# Side chains at a minibinder's interface with a MarR-type protein

A tryptophan on one helix of the target, an HTH marR-type domain-containing protein, lay where the middle of a 63-residue minibinder met its C-terminal tail. From there the site ran back along the same helix to a largely hydrophobic patch beneath the binder's third helix.

Target sequence: MAQKKSADGRRRPDCGDRDDLLRDLGGVSRRYMASYALFNQALADQMGLHPTDLQCLNLLGLEPGPVTTGRIAALTGLTTGSATRLVDRLEKAGYVTRRRDTEDRRKVLVELVPCRMEELGSVWSKLNGAWWEMFEAYEDHEIALIATHMRRTAELSAAQIERLRSGQL

Starting binder: SRVQEVVDRPLAIVKENLPPRMYRLLARLLKEIVEENKRRGGTDEEAIYLIVKAFFVLTRPPL

Folding the sequences together gives this model.
């Protein structure tokens, strides 16, 4: 395929330049994932939580409302039993509560505890402002590209997880 | 009011910690949550839950 000269006047990459970019991206991607895992582990340790517990809190924050333990299992990739133990830990630590659904009392919902979420948001803001400031240097289309890549990667990962679980390697 | 305190407190906490654009985004979204909850006849407790949830989400790193 023909490669186009960039808008800033840089030389067009050739096939070797693309191979170099993809190799670099592979290395950068692995260092990025390791850094994120280390940060999450350090934060979970400070909170007295497992990293998966913290991940569950993040995912619950994105849900439109309270959810069942079955939904939590789906969100986290855990078995139902493991998700129940995770919810037990979060409830014991005061981050979530269980209640029966008013419309279907057989259904138990897990919801975030507001005052604990406010405390976490306060801590997050002190730690994470630097990351938001880092994005101030990016143009809007660059931020959109990053988001597109992350979304596509999450979709592909979900498909590959299904292949692994079904034995279709 | 109780709801207004829950809006104002997070905003005061983060004003110096977040870039101005993110602060303005958070402030706008919290106001919209209050207004939408009123339109649908929601309780103060429902508004408070949504407010603190949005605060929690928007203060996390975008990683």
């Amino acid at each position: 395929m023909a490669q186009k000269k960039s808008a800033d006047g840089r030389r067009r990459p050739d096939c070797g330049d693309r191979d170099d970019l993809l190799r670099d991206l592979g290395g950068v991607s692995r260092r990025y994932m390791a850094s994120y895992a280390l940060f999450n582990q350090a934060l979970a340790d400070q909170m007295g939580l497992h990293p998966t517990d913290l991940q569950c809190l993040n995912l619950l924050g994105l849900e439109p409302g309270p959810v069942t333990t079955g939904r939590i299992a789906a969100l986290t990739g855990l078995t139902t039993g493991s998700a129940t133990r995770l919810v037990d830990r979060l409830e014991k630590a005061g981050y979530v509560t269980r209640r029966r659904d008013t419309e279907d009392r057989r259904k138990v919902l897990v919801e975030l505890v507001p005052c604990r979420m406010e405390e976490l948001g306060s801590v997050w803001s002190k730690l994470n402002g630097a990351w938001w400031e880092m994005f101030e240097a990016y143009e809007d289309h660059e931020i959109a590209l990053i988001a597109t890549h992350m979304r596509r990667t999450a979709e592909l990962s979900a498909a590959q997880i299904e292949r692994l679980r079904s034995g279709q390697l | 009011s109780r709801v207004q305190e829950v809006v104002d407190r997070p905003l005061a906490i983060v004003k110096e910690n977040l870039p101005p654009r993110m602060y303005r985004l958070l402030a706008r979204l919290l106001k919209e949550i209050v207004e939408e909850n009123k339109r649908r006849g929601g309780t103060d407790e429902e508004a408070i839950y949504l407010i603190v949830k949005a605060f929690f989400v928007l203060t996390r790193p975008p990683l």

All structures and binding outcomes described here came from computation, not experiment. Each design was made from the best one so far, the incumbent, and compared with it.

## The loop after helix 1

The first design carried L18M, at a binder loop leucine that only grazed that tryptophan, target W132. The result was a large predicted gain. Methionine lay against target S125, N128, G129 and W132, and binder R21 formed a salt bridge with target E136, although a few contacts elsewhere lapsed. The longer, unbranched side chain probably reached the space that glycine leaves on the target helix. This design became the incumbent.

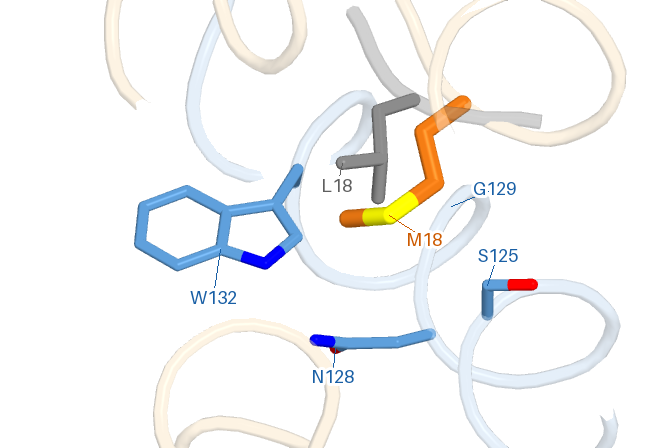
L18M, with the old side chain in gray, the new one in orange, and target S125, N128, G129 and W132 in blue. The close-ups each come from a single predicted structure, whose polar contacts are dashed; the description keeps to bonds found in a majority of the models.

## Helix 3 and the start of the tail

F56V replaced a helix 3 phenylalanine that sat among target L57, G61, M117, L120 and W124. It was predicted to diminish binding sharply. Valine reached only M117 and W124, presumably leaving much of this hydrophobic pocket empty.

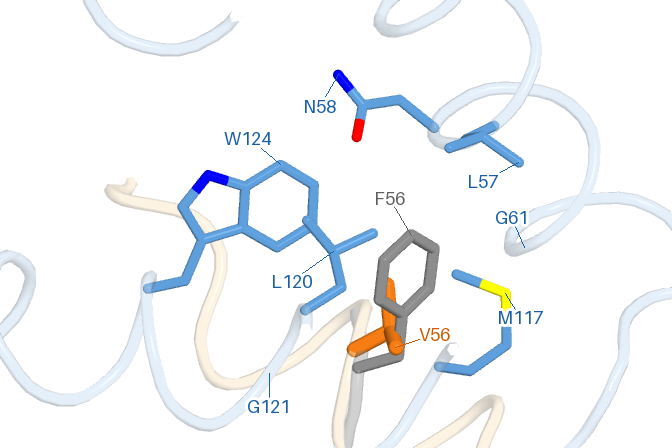
F56V among target L57, G61, M117, L120 and W124.

Y49M and P61F came together. Binder Y49 had rested on target E111 and L112, hydrogen-bonding to the latter's backbone, while binder P61 touched target F39, N128 and W131. Predicted binding hardly moved, and the incumbent stayed. Methionine gave up the hydrogen bond but added target P114, and the phenylalanine merely brushed N128 and W131. The mutations may have been individually neutral or may have offset each other.

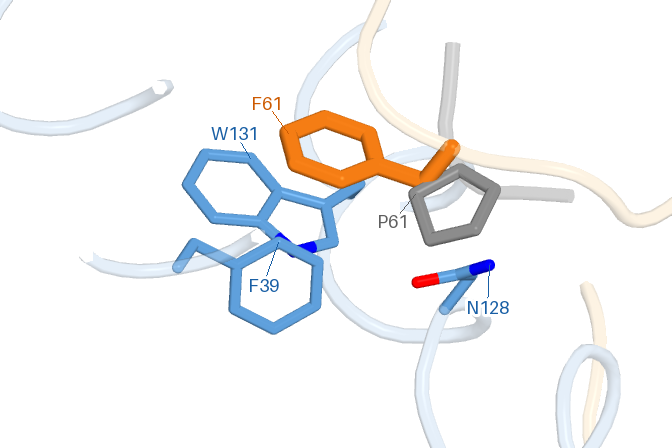
P61F beside target F39, N128 and W131.

Another pair combined I13F, at a helix 1 residue touching target S122, with F56W in the pocket around target M117 and W124. It was computed to be unfavorable. Binder F13 still touched S122, and W56 kept most of the pocket contacts but lost target G61. The indole may have been too bulky, though neither mutation was tested alone.

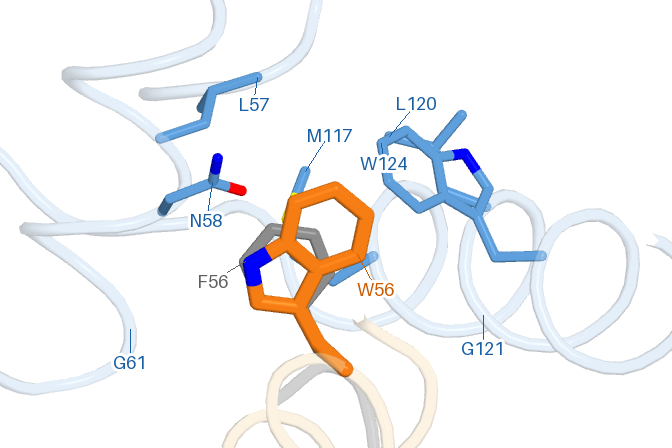
F56W with target L57, G61, M117, L120 and W124.

R60E reversed the charge of a binder arginine that hydrogen-bonded to target N40 and N58 and leaned on W124. A predicted loss followed. Glutamate stayed against N58 but lost those hydrogen bonds and the W124 contact, and its backbone hydrogen bond moved from target N128 to W132. Poorer packing, the missing bonds or the negative charge could each have contributed.

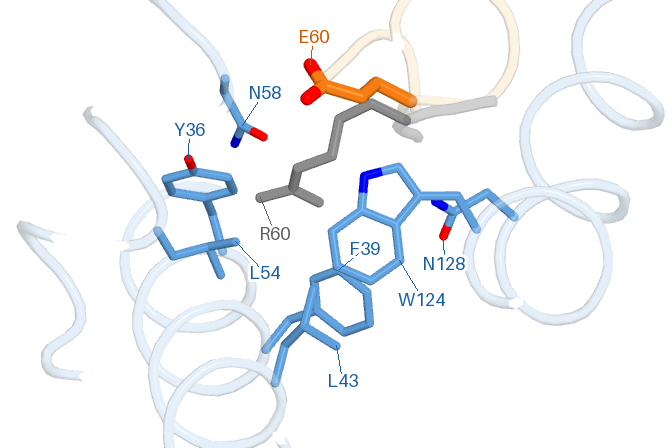
R60E near target N58, W124 and N128.

The same arginine changed in R60Q, alongside V52L at a helix 3 valine that touched target P114, M117 and E118. Together they were predicted to boost binding, and both joined L18M in the incumbent. Leucine kept the same partners, and binder Y49 and K53 now also reached target M117, suggesting a snugger fit. Glutamine, like glutamate, lost the arginine's side-chain hydrogen bonds and bonded through its backbone to target W132, but it was neutral and stayed against W124. The gain came despite loss of the binder R21 salt bridge and could not be assigned to either mutation alone.

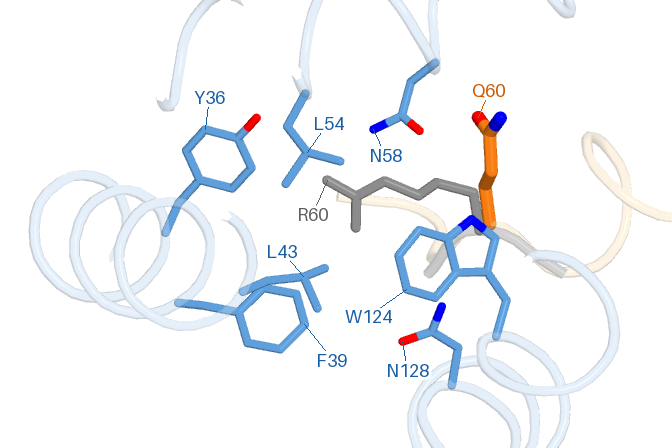
R60Q near target N58, W124 and N128.

## The ends of the interface and helix 2

L63I altered the binder's terminal residue, which lay against target Y36, F39 and W131. It was computed to be about neutral and was not kept. Isoleucine held Y36 and W131 but let go of F39, so that contact apparently mattered little.

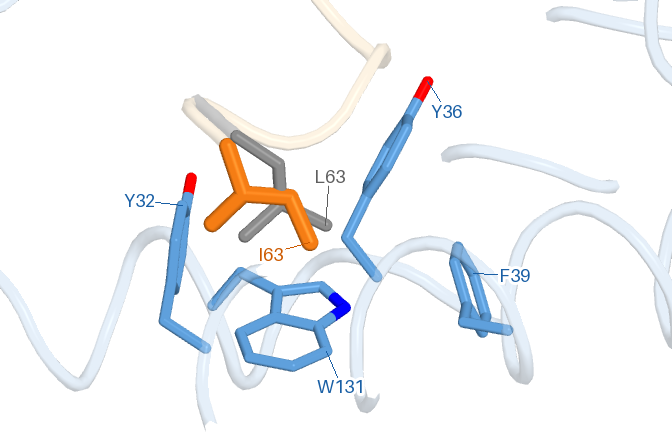
L63I among target Y32, Y36, F39 and W131.

At the other end, R9Q replaced the binder's salt-bridge partner for target E118, and L52M changed the leucine on target P114, M117 and E118. The pair gave a predicted loss. Methionine retained the leucine's partners, whereas glutamine scarcely reached E118. The missing salt bridge was the more obvious suspect, but a cost from the flexible methionine could not be excluded.

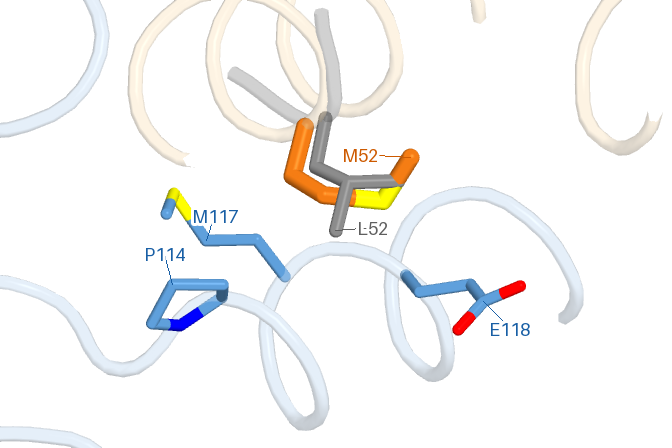
L52M against target P114, M117 and E118.

M22D placed aspartate in helix 2, where methionine had rested on target W132. This was computed to be strongly unfavorable. Aspartate still touched the tryptophan, but binder N17 came away from target S125 and K126, and binder M18 from S125. A carboxylate is costly to strip of water and a poor partner for an indole face, which may have unsettled the neighboring loop.

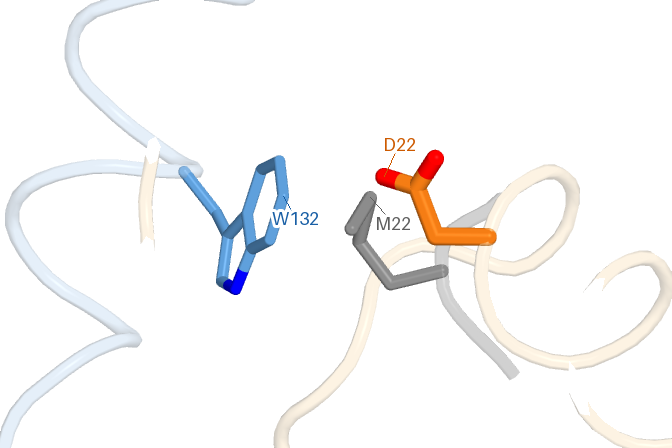
M22D next to target W132.

Back at the tail, L63F put a ring in place of the leucine touching target Y36, F39 and W131. Neither a gain nor a loss was predicted, so leucine stayed. Phenylalanine kept those neighbors and added target Y32. Perhaps a chain end was too mobile to profit from extra packing.

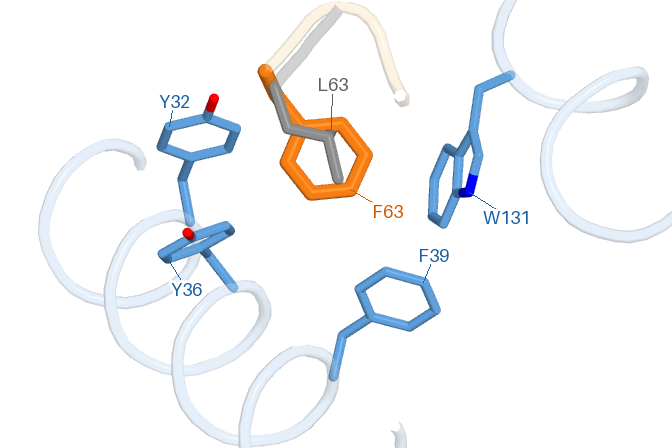
L63F among target Y32, Y36, F39 and W131.

M22E exchanged the binder methionine on target W132 for glutamate. It was predicted to diminish binding, though less severely than aspartate. The W132 contact persisted, and binder N17 and M18 lost the same contacts as before. Both acids thus pointed to a dislike of negative charge here, with glutamate's extra methylene possibly holding the charge farther from the ring.

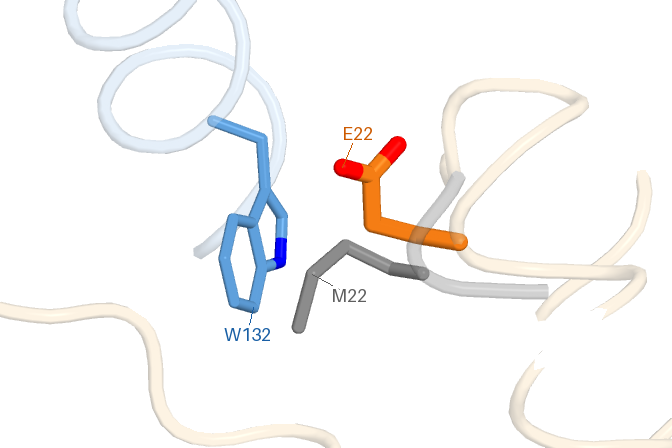
M22E next to target W132.

## The pocket beneath helix 3

I13Y and F56Y introduced tyrosines at the binder's contact with target S122 and in the pocket lined by target L57, N58, G61, M117, L120 and W124. Computed binding was essentially unchanged, and neither was carried forward. Binder Y13 stayed on S122, while Y56 preserved the ring's packing and added hydrogen bonds to N58 and the backbone of L57 and N58. Those bonds may only have repaid the cost of burying a hydroxyl, although the paired mutation blurred the reading.

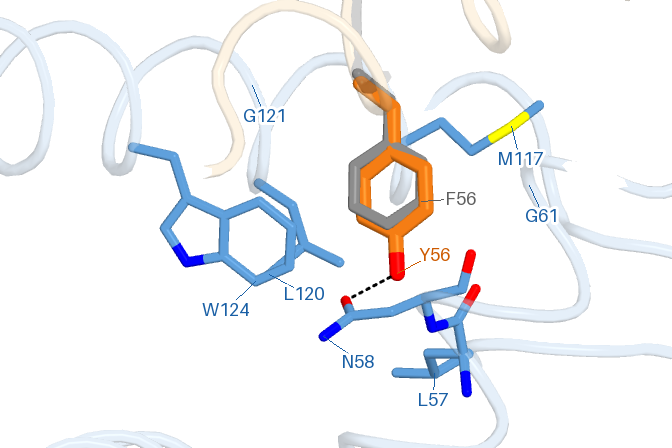
F56Y with target L57, N58, G61, M117, L120 and W124.

F56S put a small polar residue in place of the ring filling that same pocket. The outcome was a predicted loss. Serine touched only target M117, and binder V57 parted from target L62. An underfilled pocket was again the likely cause. The contacts did not explain why valine had cost more, though it was judged against an earlier incumbent.

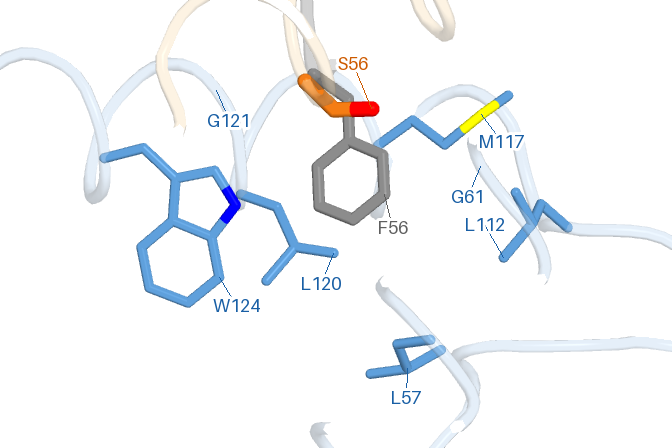
F56S with target L57, G61, M117, L120 and W124.

One turn along, T59I changed a binder threonine that lay on target W124 and S125 and made a backbone hydrogen bond to N128. It was computed to be unfavorable. Isoleucine kept all of these and added target G121, but among shifts elsewhere binder F55 lost target S122 and binder P62 lost target W131. The larger side chain may have crowded a close approach between the helices.

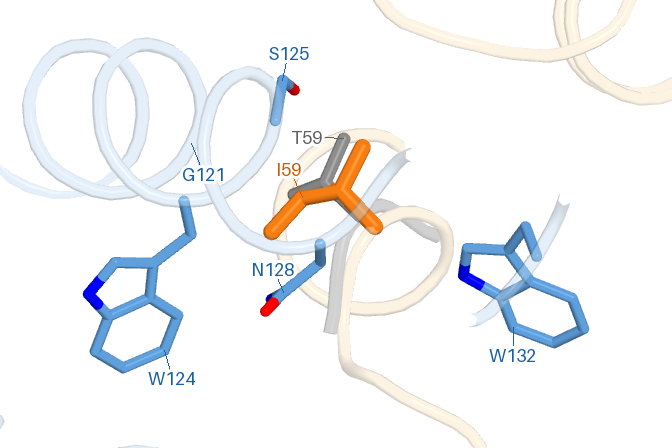
T59I beside target G121, W124, S125 and N128.

## The tail prolines and helix 1

P61Y and P62V replaced the binder's tail prolines, the first touching target N128 and W131, the second W131, W132 and F135. Predicted binding stayed level, and the prolines were retained. Tyrosine added target Y36, F39 and L43 and a hydrogen bond to N40, while valine lost W131. The wider contact may have been offset by giving up proline's rigidity.

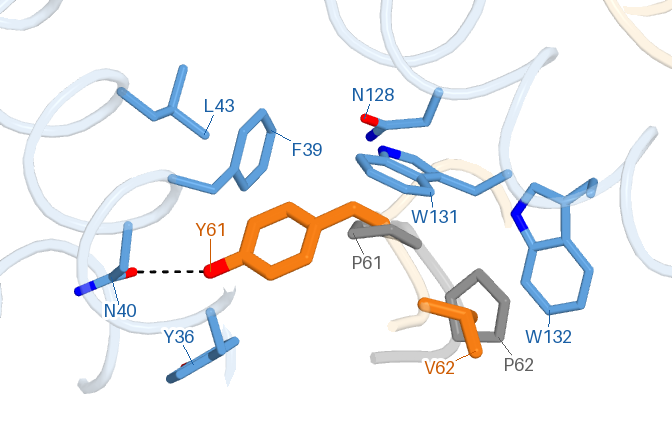
P61Y and P62V with target Y36, F39, N40, L43, W131 and W132.

V14N altered a helix 1 valine that only skimmed target S125. It brought a large predicted loss. Asparagine hydrogen-bonded to S125, but binder M18 lost target G129 and W132, and binder I13 lost target S122. Valine probably helped position these neighbors from within the binder, a job ill suited to a polar residue with low helix propensity.

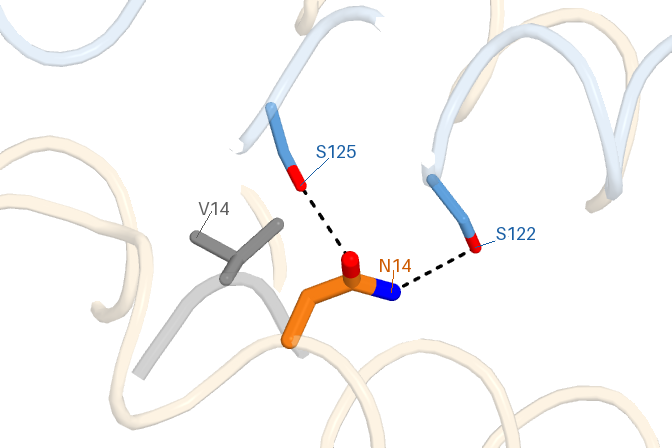
V14N near target S122 and S125.

## The interface as a whole

The best design carried L18M, V52L and R60Q. It showed a large predicted gain over the start, and its interface was modelled with confidence.

Final binder: SRVQEVVDRPLAIVKENMPPRMYRLLARLLKEIVEENKRRGGTDEEAIYLILKAFFVLTQPPL

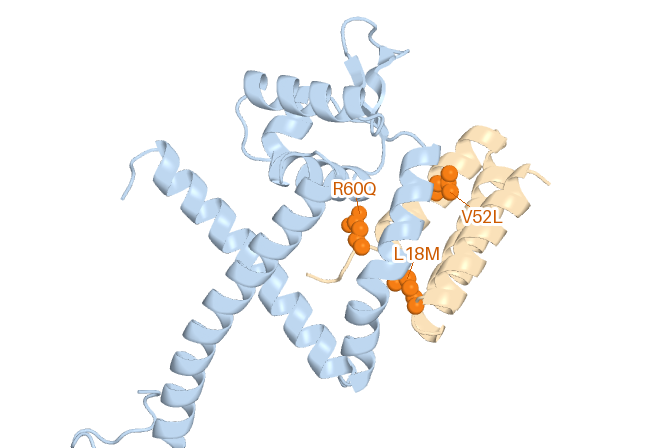
The final complex, with the target in pale blue, the binder in pale orange, and the side chains from L18M, V52L and R60Q as orange spheres.

The predictions favored a binder that covered two hydrophobic areas. Around target W132, they preferred methionine at binder position 18, with methionine at 22 and valine at 14 in apparent support. In the pocket by target M117 and W124, they favored a phenyl-sized ring at binder position 56, with a compact threonine nearby at 59. On the evidence of paired mutations only, they also favored leucine at 52 with glutamine at 60, and arginine at 9 opposite target E118.

The substitutions to avoid, by these predictions, were acids at binder positions 22 and 60, small residues and possibly tryptophan at 56, isoleucine at 59 and asparagine at 14. Binder positions 61 to 63 tolerated several hydrophobic and aromatic replacements, but added contacts there brought no predicted gain.